# Side-chain swaps in a nanobody against a DUF2249 protein

The target is a bacterial DUF2249 domain-containing protein.

Target sequence: MQLIPENAQKVDVEGATVDFYKFEKDGITYYAFDTSRCGPPEPMVNAMAGLKLITAPNVKLIMINHKMPMGLLNKIEENYDIEKEELPDGRVKLVFSYRPGKSEEANLNDSSCHG

Starting nanobody, numbered sequentially along the chain: QVQLVESGGGVVQPGRSLRLSCAASGFTIGDYTMGWYRQAPGKQRELVARIFSGSGYINYADSVKGRFTISRDNSKNTMYLQMNSLKPEDTAVYYCAAFLGTIIKPIEEHWGQGTQVTVSS

A model of the two together, with the target as the first chain:
């Protein structure tokens, strides 16, 4: 199973501790990262960094993790449209999409400007 | 070159125990997410238990929680499934599987040949 296109390019994302990848598909810009080999707080840190990029309907974030990130979801589930999927190897895949009127209200951490 | 070999299957009475082993060669099991799956006649293959690489997080199917325990011994490159309080509905071919995936590469998966477990009165 191919999770993202082979031509996805590694990109630097402010505040991230794992590699992020960027690709385009059907007019949508995707950012993708995998924290499935990480423990706390890295899934939260990287998800928050990635969500700062989701500022319009044509930008989406893909998160791969070893379990459903309930701490993250409790904080921001009202602010984004989130598709959830279990992968064949048991990892979870979440796709975050911009939600007009709600994503602007997300508290993605104004104290983390030291990044 | 990658190989998974199950052992420890057999015929047992309800309420008894078995321990399955999965010996791996050609890779280091600590780097892979390892799992036990089972397939009963006429049914789809289902997850029994899984240990994720890195984190060591463990999943169990609801039907086996409290009865089965997955573990691994990295020094022997071997995964185990301790099956206690066996029931007739546990009758199946049990497979070990190994998964390795990154976000950029396709998920690599390897399967053993399976070992039969039969629980009959």
């Amino acid at each position: 199973m191919q999770l993202i296109p082979e031509n996805a390019q590694k990109v630097d994302v402010e505040g991230a501790t794992v590699d992020f990848y960027k690709f385009e598909k059907d007019g949508i810009t995707y950012y993708a990262f995998d924290t499935s080999r990480c423990g706390p707080p890295e899934p939260m840190v990287n998800a928050m960094a990635g969500l700062k990029l989701i500022t319009a309907p044509n930008v989406k974030l893909i998160m791969i993790n070893h379990k459903m990130p309930m701490g993250l979801l409790n904080k921001i589930e009202e602010n984004y449209d989130i598709e959830k999927e279990e992968l064949p190897d048991g990892r979870v895949k979440l796709v975050f999409s911009y939600r007009p009127g709600k994503s602007e209200e997300a508290n993605l951490n104004d104290s983390s400007c030291h990044g | 070159q990658v190989q998974l070999v199950e052992s420890g299957g057999g015929v047992v009475q309800p309420g008894r125990s078995l321990r399955l082993s999965c010996a791996a060669s050609g890779f280091t099991i600590g780097d892979y997410t390892m799992g036990w799956y089972r397939q009963a006649p006429g049914k789809q293959r289902e997850l029994v238990a899984r240990i994720f690489s890195g984190s060591g997080y463990i999943n169990y199917a609801d039907s086996v929680k409290g009865r089965f325990t997955i573990s691994r011994d990295n020094s022997k490159n071997t995964m185990y499934l301790q099956m206690n309080s066996l029931k007739p509905e546990d009758t199946a071919v049990y497979y070990c599987a190994a998964f390795l995936g990154t976000i950029i590469k396709p998920i690599e998966e390897h399967w053993g040949q399976g070992t039969q477990v039969t629980v009959s009165s």

All structures here are predictions, and every binding outcome is inferred from them rather than measured.

## CDR2 and CDR3 side chains

What happens with Phe52→Asp, in the binder's CDR2?

Result: Predicted affinity is far lower. Phe52 rests against the target's His66, Gly90 and Arg91, whereas the mutant cannot be placed reliably on the target. Aspartate might seem a good partner for arginine, but it probably cannot replace the broad surface of the ring. The starting design remains the best design so far.

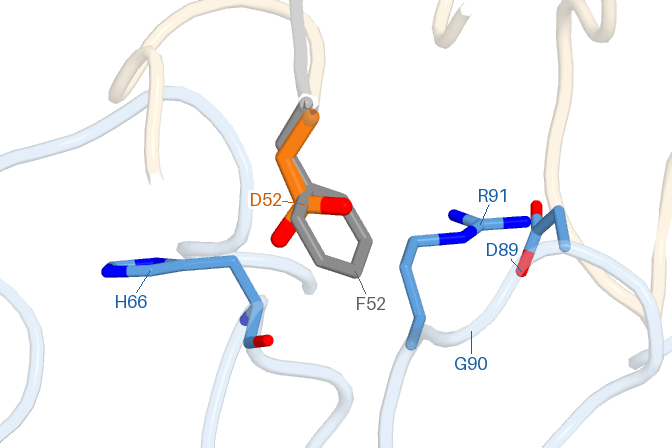
Phe52→Asp laid onto the earlier pose, with the old side chain gray, the new one orange, and target His66, Asp89, Gly90 and Arg91 blue. Only one of the repeated predictions is pictured each time, with dashes for its possible hydrogen bonds; a bond that most other predictions lack is treated as absent in the text.

How does Ile103→Met, in the binder's CDR3, fare?

Result: Predicted affinity is about the same, so isoleucine stays. Both side chains occupy a largely hydrophobic target patch made of Ile4, Tyr21, Ala32, Phe33, Asp34 and Ile64, which appears to tolerate flexible methionine. Met103 adds backbone hydrogen bonds with target Leu3 and Ile4, and binder Ile104 reaches target Glu6, but binder Arg50 loses its hydrogen bond to the backbone of target Asp89.

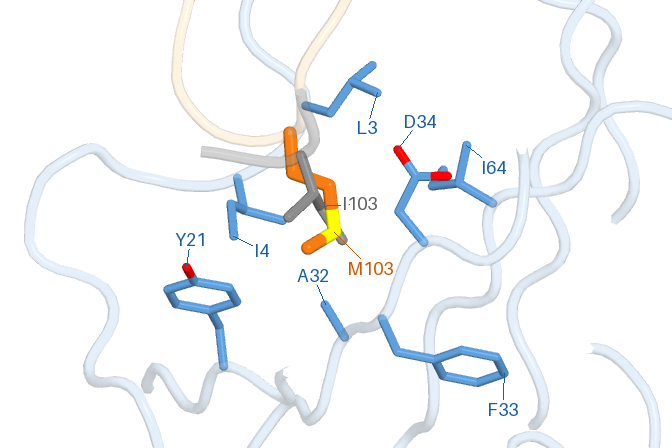
Ile103→Met among target Leu3, Ile4, Tyr21, Phe33 and Ile64.

What does Tyr57→Gln/Gly101→Tyr do across these two binder loops?

Result: The pair is predicted to diminish binding sharply and is dropped. Tyr57 lies against target His66 and Lys67, and Gly101 just grazes target Asp34 and Arg91. The mutant has no dependable pose. There may be too little room for tyrosine at 101, though neither swap is tested alone.

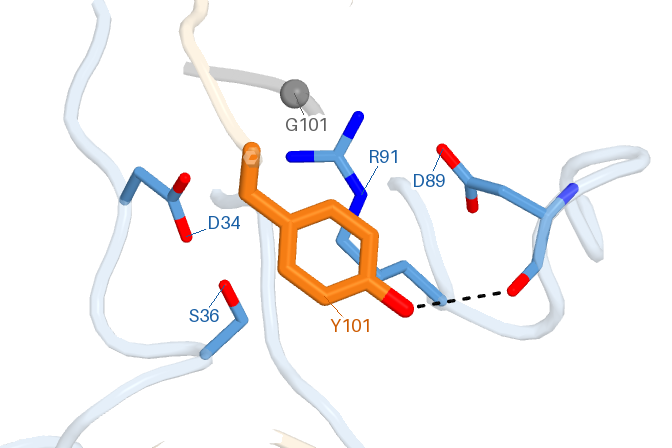
Gly101→Tyr with target Asp34, Ser36, Asp89 and Arg91.

And the binder mutant Phe52→Glu/Gly101→Tyr?

Result: A large loss of affinity is expected, and no trustworthy complex emerges. Glutamate replaces the ring that meets target His66, Gly90 and Arg91, much as aspartate does. That may be enough to explain the loss, but the added bulk at 101 could also contribute.

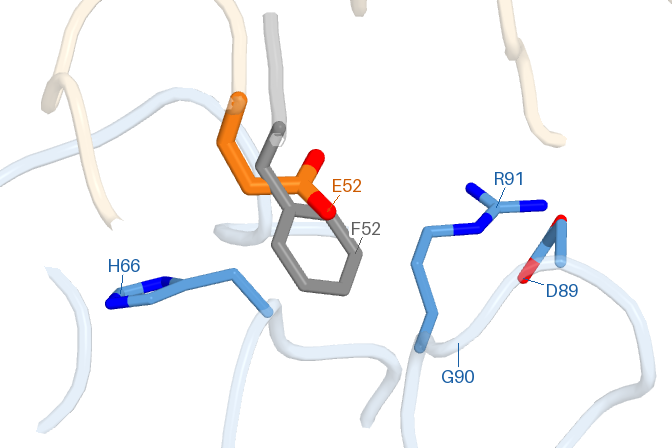
Phe52→Glu with target His66, Asp89, Gly90 and Arg91.

What comes of Ser55→Gly in the binder's CDR2?

Result: This swap is expected to reduce affinity greatly. Ser55 only brushes target Ser36 and His66, yet with glycine the binder's placement becomes uncertain. Such light contacts do not explain the loss. Glycine may make the loop too flexible to hold its shape.

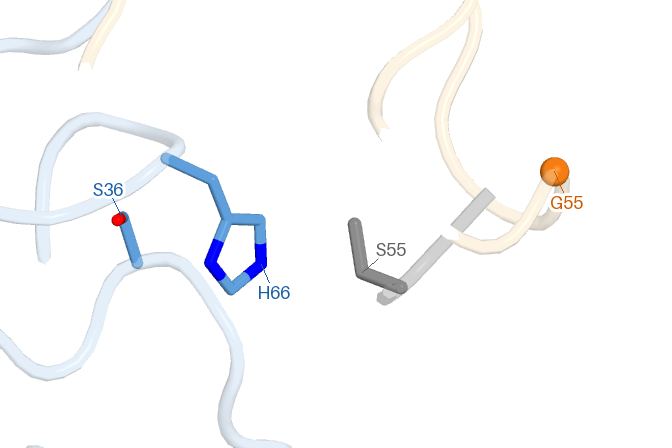
Ser55→Gly laid onto the earlier pose, beside target Ser36 and His66.

How does the binder respond to Ile107→Asn in CDR3?

Result: Predicted affinity is much lower. Ile107 sits against target Met1 and Asp89 and shares a backbone hydrogen bond with Met1, while the mutant finds no convincing pose. Asparagine is similar in size but polar, which suggests that a nonpolar surface matters here.

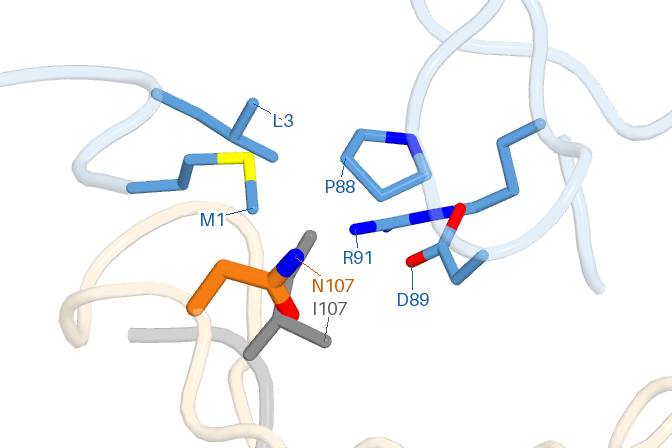
Ile107→Asn with target Met1, Leu3, Pro88, Asp89 and Arg91.

What is the effect of Tyr57→Arg/Phe99→Trp, in the binder's CDR2 and CDR3?

Result: Together they are predicted to diminish binding severely, leaving no reliable pose. Tyr57 normally meets target His66 and Lys67, and Phe99 meets target Asp89. Arginine could be repelled by that lysine, or tryptophan could be too large for its place. The mutant cannot separate these possibilities.

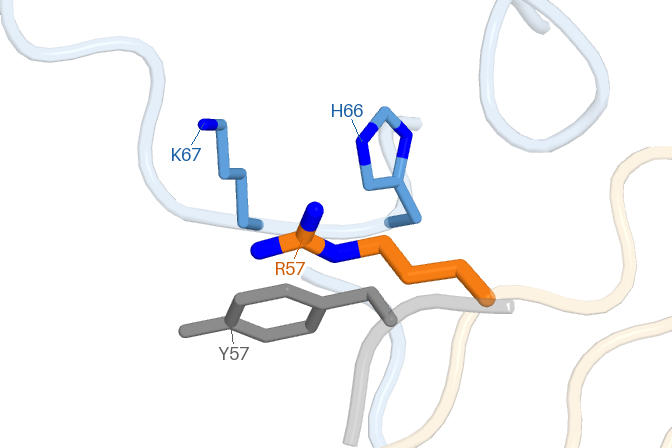
Tyr57→Arg beside target His66 and Lys67.

## CDR3 and the target's N-terminal stretch

What follows from Ile103→Leu/Ile107→Leu in the binder?

Result: The pair is predicted to boost binding, and it becomes the best design so far. Leu103 keeps the contacts with target Ile4, Tyr21, Ala32, Phe33 and Asp34, trading Ile64 for Leu3. Leu107 stays on target Asp89 but gives up both the packing and the hydrogen bond with Met1. Leucine is about as hydrophobic as isoleucine but branches farther from the backbone, so a better fit is plausible. Neither swap can be credited alone.

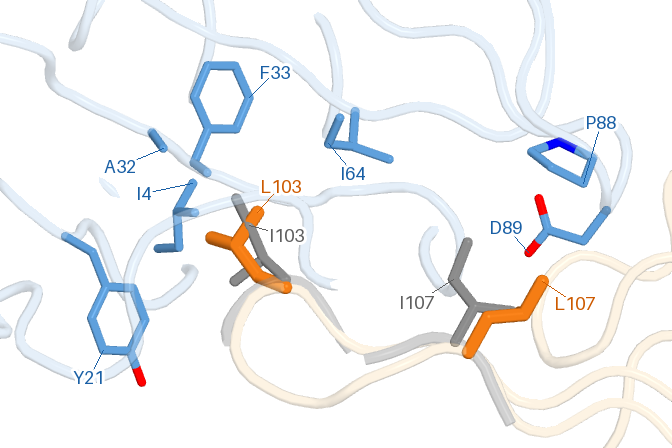
Ile103→Leu/Ile107→Leu with target Ile4, Tyr21, Phe33, Pro88 and Asp89.

With both leucines in place, how does the binder take Leu100→Gly/Ile104→Thr?

Result: Predicted affinity is lower, and the swaps are set aside. Leu100 lightly touches target Arg37, while glycine makes no lasting contact. Thr104 preserves isoleucine's packing against target Ile4 and Tyr21 and its backbone hydrogen bond to Gln2. The contacts reveal little, so a looser loop or less hydrophobic surface is only a guess.

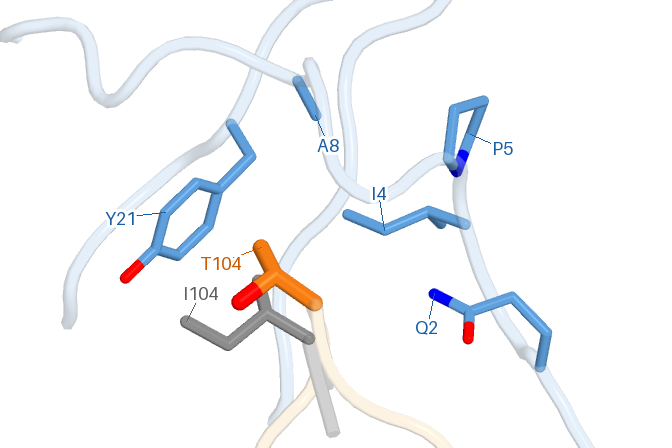
Ile104→Thr with target Gln2, Ile4, Pro5, Ala8 and Tyr21.

What about Leu103→Phe in the binder?

Result: It is expected to reduce affinity, so leucine stays. Phenylalanine keeps all of leucine's partners and adds target Ile64, while binder Leu107 gains target Pro88. However, binder Asp31 loses its backbone hydrogen bond to target Arg37, and binder Ser55 loses touch with target His66. The rigid ring may shift the binder at the expense of its other loops.

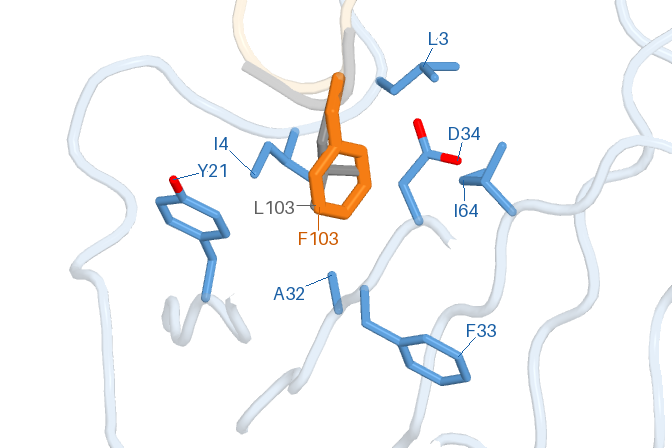
Leu103→Phe among target Leu3, Ile4, Tyr21, Phe33 and Ile64.

How does the binder mutant Ile104→Val/Leu107→Tyr compare?

Result: Its predicted affinity is far lower, and its position on the target is unresolved. Valine shortens the side chain that covers target Ile4 and Tyr21, while tyrosine puts a large ring where leucine meets target Asp89. Lost packing, crowding or both could be responsible.

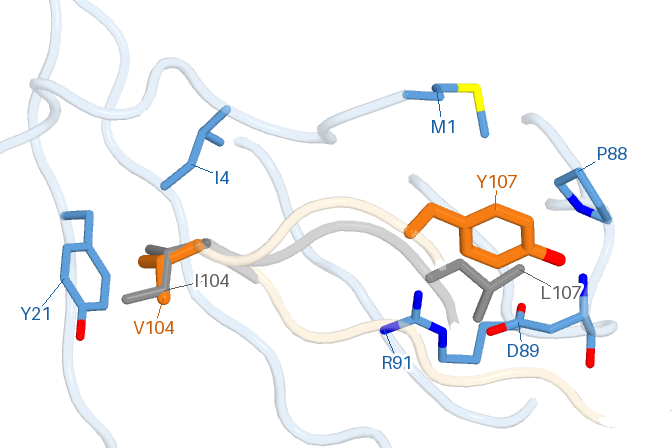
Ile104→Val/Leu107→Tyr with target Met1, Ile4, Tyr21, Pro88 and Asp89.

What does Pro106→Tyr do to the binder?

Result: The swap is predicted to diminish binding greatly. Pro106 leans on target Gln2, and the tyrosine mutant yields no credible complex. Proline restricts the backbone, so it may hold CDR3 in a shape that presents the neighboring side chains to the target.

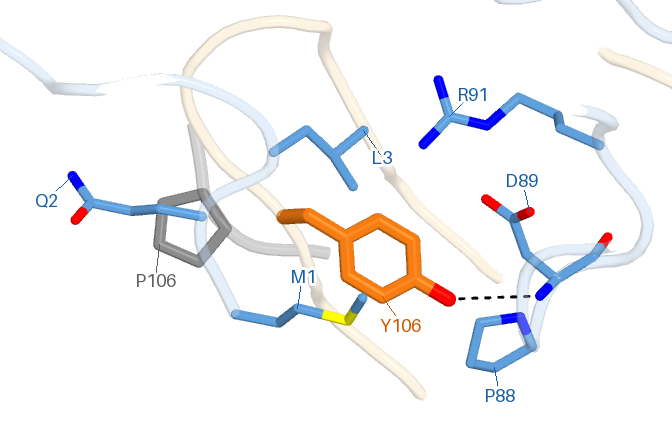
Pro106→Tyr with target Met1, Gln2, Leu3, Pro88, Asp89 and Arg91.

## Around target His66, Tyr21 and Arg37

What happens when the binder carries Phe52→Arg/Leu103→Asn?

Result: Expected affinity falls steeply, with no well-defined pose. Arginine brings positive charge to where Phe52 meets target His66, Gly90 and Arg91. Asparagine brings a polar amide to where Leu103 meets target Leu3, Ile4, Tyr21 and Phe33. Either could be a chemical mismatch.

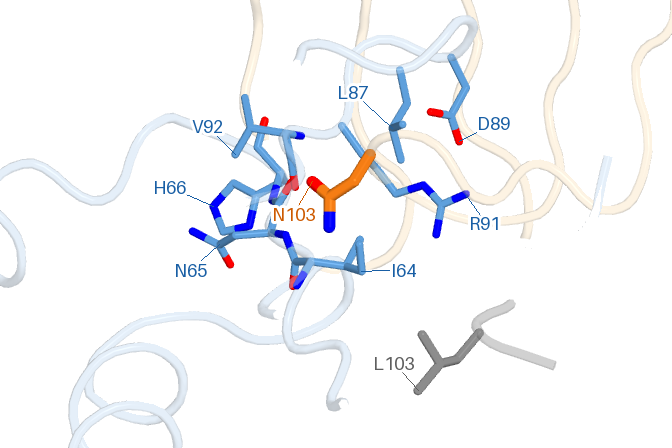
Leu103→Asn laid onto the earlier pose, with target Ile64, His66, Asp89 and Arg91.

How does Pro106→Phe in the binder's CDR3 turn out?

Result: Predicted affinity is much lower. The proline that touches target Gln2 is gone, and the binder cannot be placed with confidence. Since phenylalanine and tyrosine fare alike, the hydroxyl is unlikely to be the problem. Lost rigidity or excess bulk would fit both mutants.

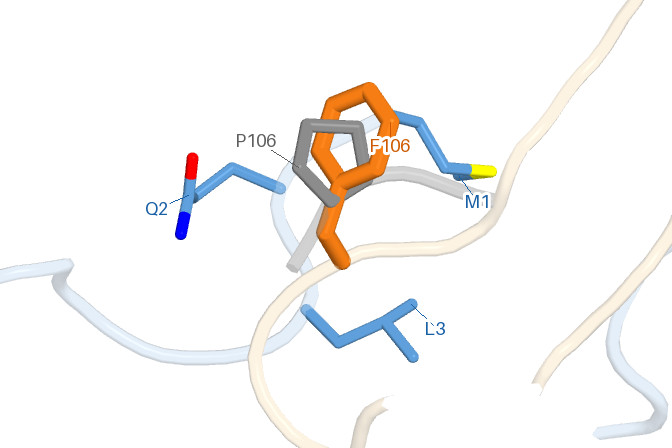
Pro106→Phe beside target Met1, Gln2 and Leu3.

What is the outcome of Tyr57→Glu in the binder's CDR2?

Result: Predicted binding is essentially unchanged, and tyrosine is kept. Glutamate only skims target His66 and Lys67, where tyrosine packs, and binder Phe52 loses contact with target Arg91. A negative charge near the lysine may compensate. The ring at 57 thus appears dispensable, and its removal alone probably does not explain the earlier double mutants.

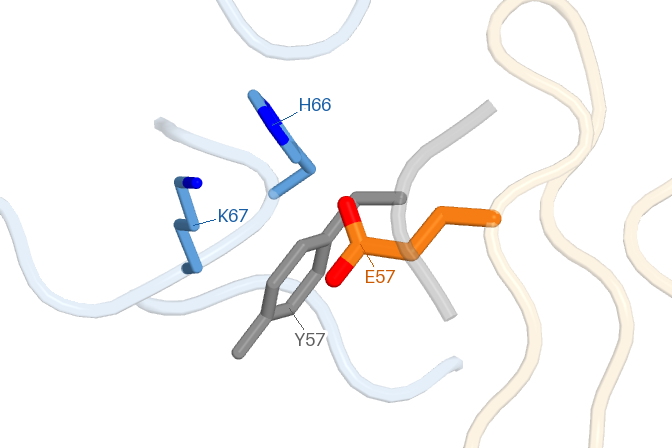
Tyr57→Glu beside target His66 and Lys67.

What does Ile104→Gln do in the binder's CDR3?

Result: It is expected to enhance affinity and joins the two leucines in the best design so far. Glutamine still lies against target Ile4 and Tyr21 and now meets Glu6. The hydrogen bond to target Gln2 gives way to bonds with the backbone of Pro5, Glu6 and Ala8. Binder Leu103 gains a backbone hydrogen bond with target Leu3 and loses contact with Ala32. Glutamine probably suits the site because its carbon stem can pack while its amide reaches the exposed backbone of a loop.

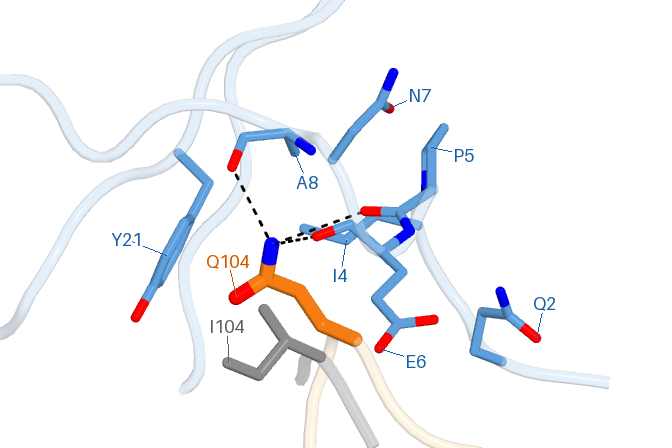
Ile104→Gln with target Ile4, Pro5, Glu6, Ala8 and Tyr21.

How does Arg50→Phe/Ser53→Arg, in the binder's CDR2, perform?

Result: The pair is predicted to diminish binding strongly and is not kept. Phe50 touches target Asp89 and Gly90 but lacks arginine's hydrogen bond to the Asp89 backbone. At 53, serine's hydrogen bond to target Arg37 is replaced by a close contact between positive side chains. Repulsion and lost bonds probably outweigh a new hydrogen bond from binder Tyr37 to the backbone of target Pro88.

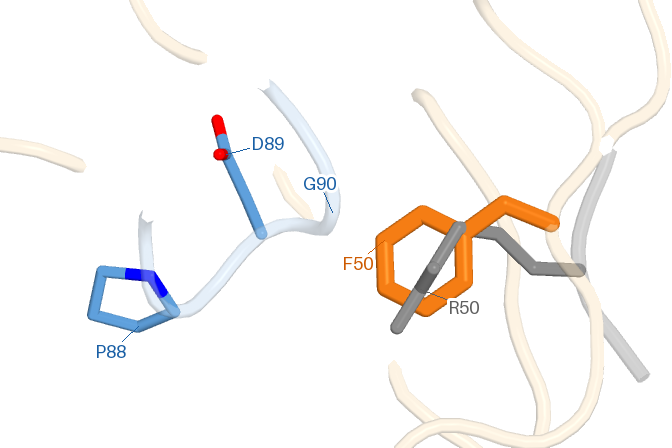
Arg50→Phe with target Pro88, Asp89 and Gly90.

What about Thr102→Tyr/Gln104→Val in the binder's CDR3?

Result: Predicted affinity is far lower, so neither swap stays. Position 102 hardly reaches target Leu3 and Arg91 with either side chain. Val104 retains target Ile4 and Tyr21 but loses Glu6 and glutamine's hydrogen bonds. Binder Leu103 regains target Ala32 while losing its backbone bond with Leu3. The missing amide is a likely cause, although tyrosine may share the blame.

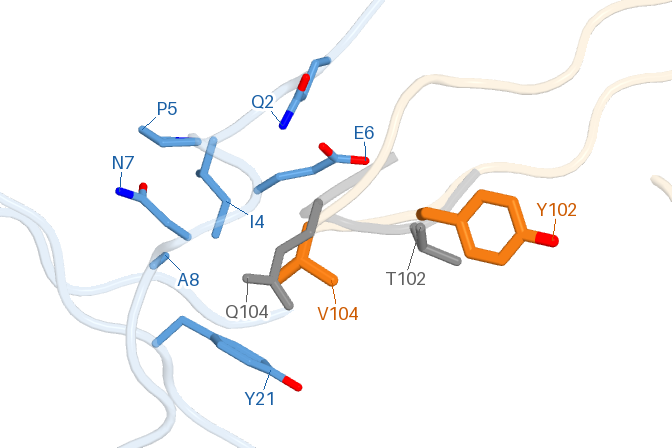
Thr102→Tyr/Gln104→Val with target Ile4, Pro5, Glu6, Ala8 and Tyr21.

What comes of Ser55→Gln in the binder's CDR2?

Result: Predicted affinity is higher, making this the best design so far. Serine only grazes target Ser36, Arg37, Cys38 and His66. Glutamine forms a hydrogen bond to the backbone of target Arg37 and settles against Cys38 and Gly39. Its longer reach seems to outweigh the loss of contact between binder Tyr57 and target Lys67.

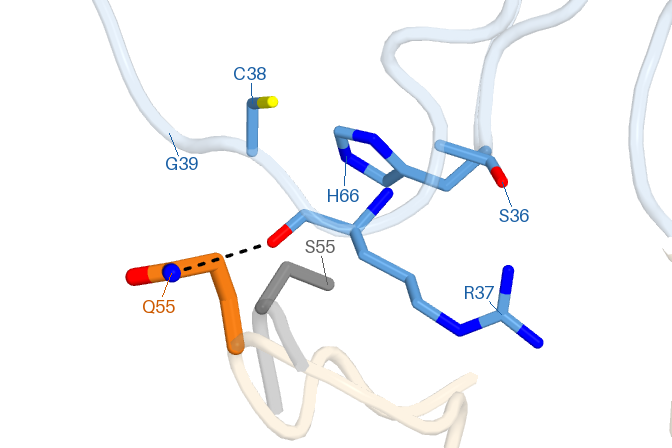
Ser55→Gln with target Ser36, Arg37, Cys38, Gly39 and His66.

## The whole interface

The best design overall carries Ser55→Gln/Ile103→Leu/Ile104→Gln/Ile107→Leu. Its predicted affinity is far higher than that of the starting nanobody, and its interface is modelled with confidence.

Final sequence: QVQLVESGGGVVQPGRSLRLSCAASGFTIGDYTMGWYRQAPGKQRELVARIFSGQGYINYADSVKGRFTISRDNSKNTMYLQMNSLKPEDTAVYYCAAFLGTLQKPLEEHWGQGTQVTVSS

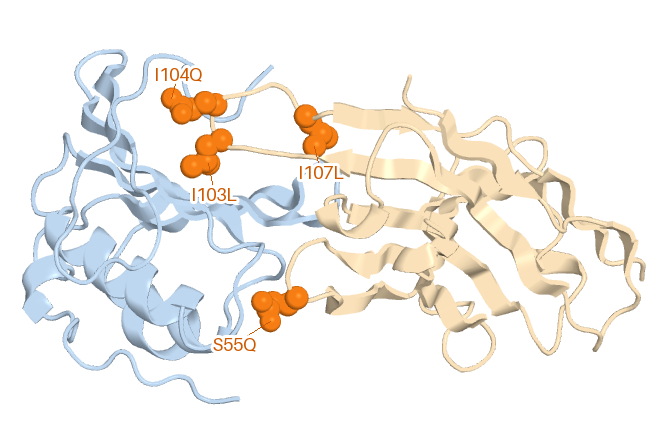
The final complex, with the target pale blue, the binder pale orange and the side chains that differ from the start as orange spheres.

What does this target want from a binder?

In the binder's CDR3, the predictions favor an aliphatic side chain at 103, against target Leu3, Ile4, Tyr21 and Phe33, and another at 107, against target Pro88 and Asp89. Leucine at both does best among the combinations tried. They also favor glutamine at binder positions 104 and 55, where a long, neutral side chain can both pack and hydrogen-bond to the backbone of a target loop, around Glu6 and Arg37 respectively.

The predictions support keeping binder Phe52 against target His66, Gly90 and Arg91, and keeping binder Pro106, perhaps for loop shape. Binder Arg50 and Ser53 supply hydrogen bonds to target Asp89 and Arg37, and binder Phe99 adds packing, though these positions are changed only in double mutants. Binder position 57 accepts either tyrosine or glutamate.

The single binder swaps predicted to diminish binding are aspartate at 52, glycine at 55, asparagine at 107, phenylalanine at 103, and phenylalanine or tyrosine at 106. With less certainty, the double mutants argue against bulk at 101, short branched side chains at 104, and new positive charge beside the target's Arg37, Lys67 or Arg91.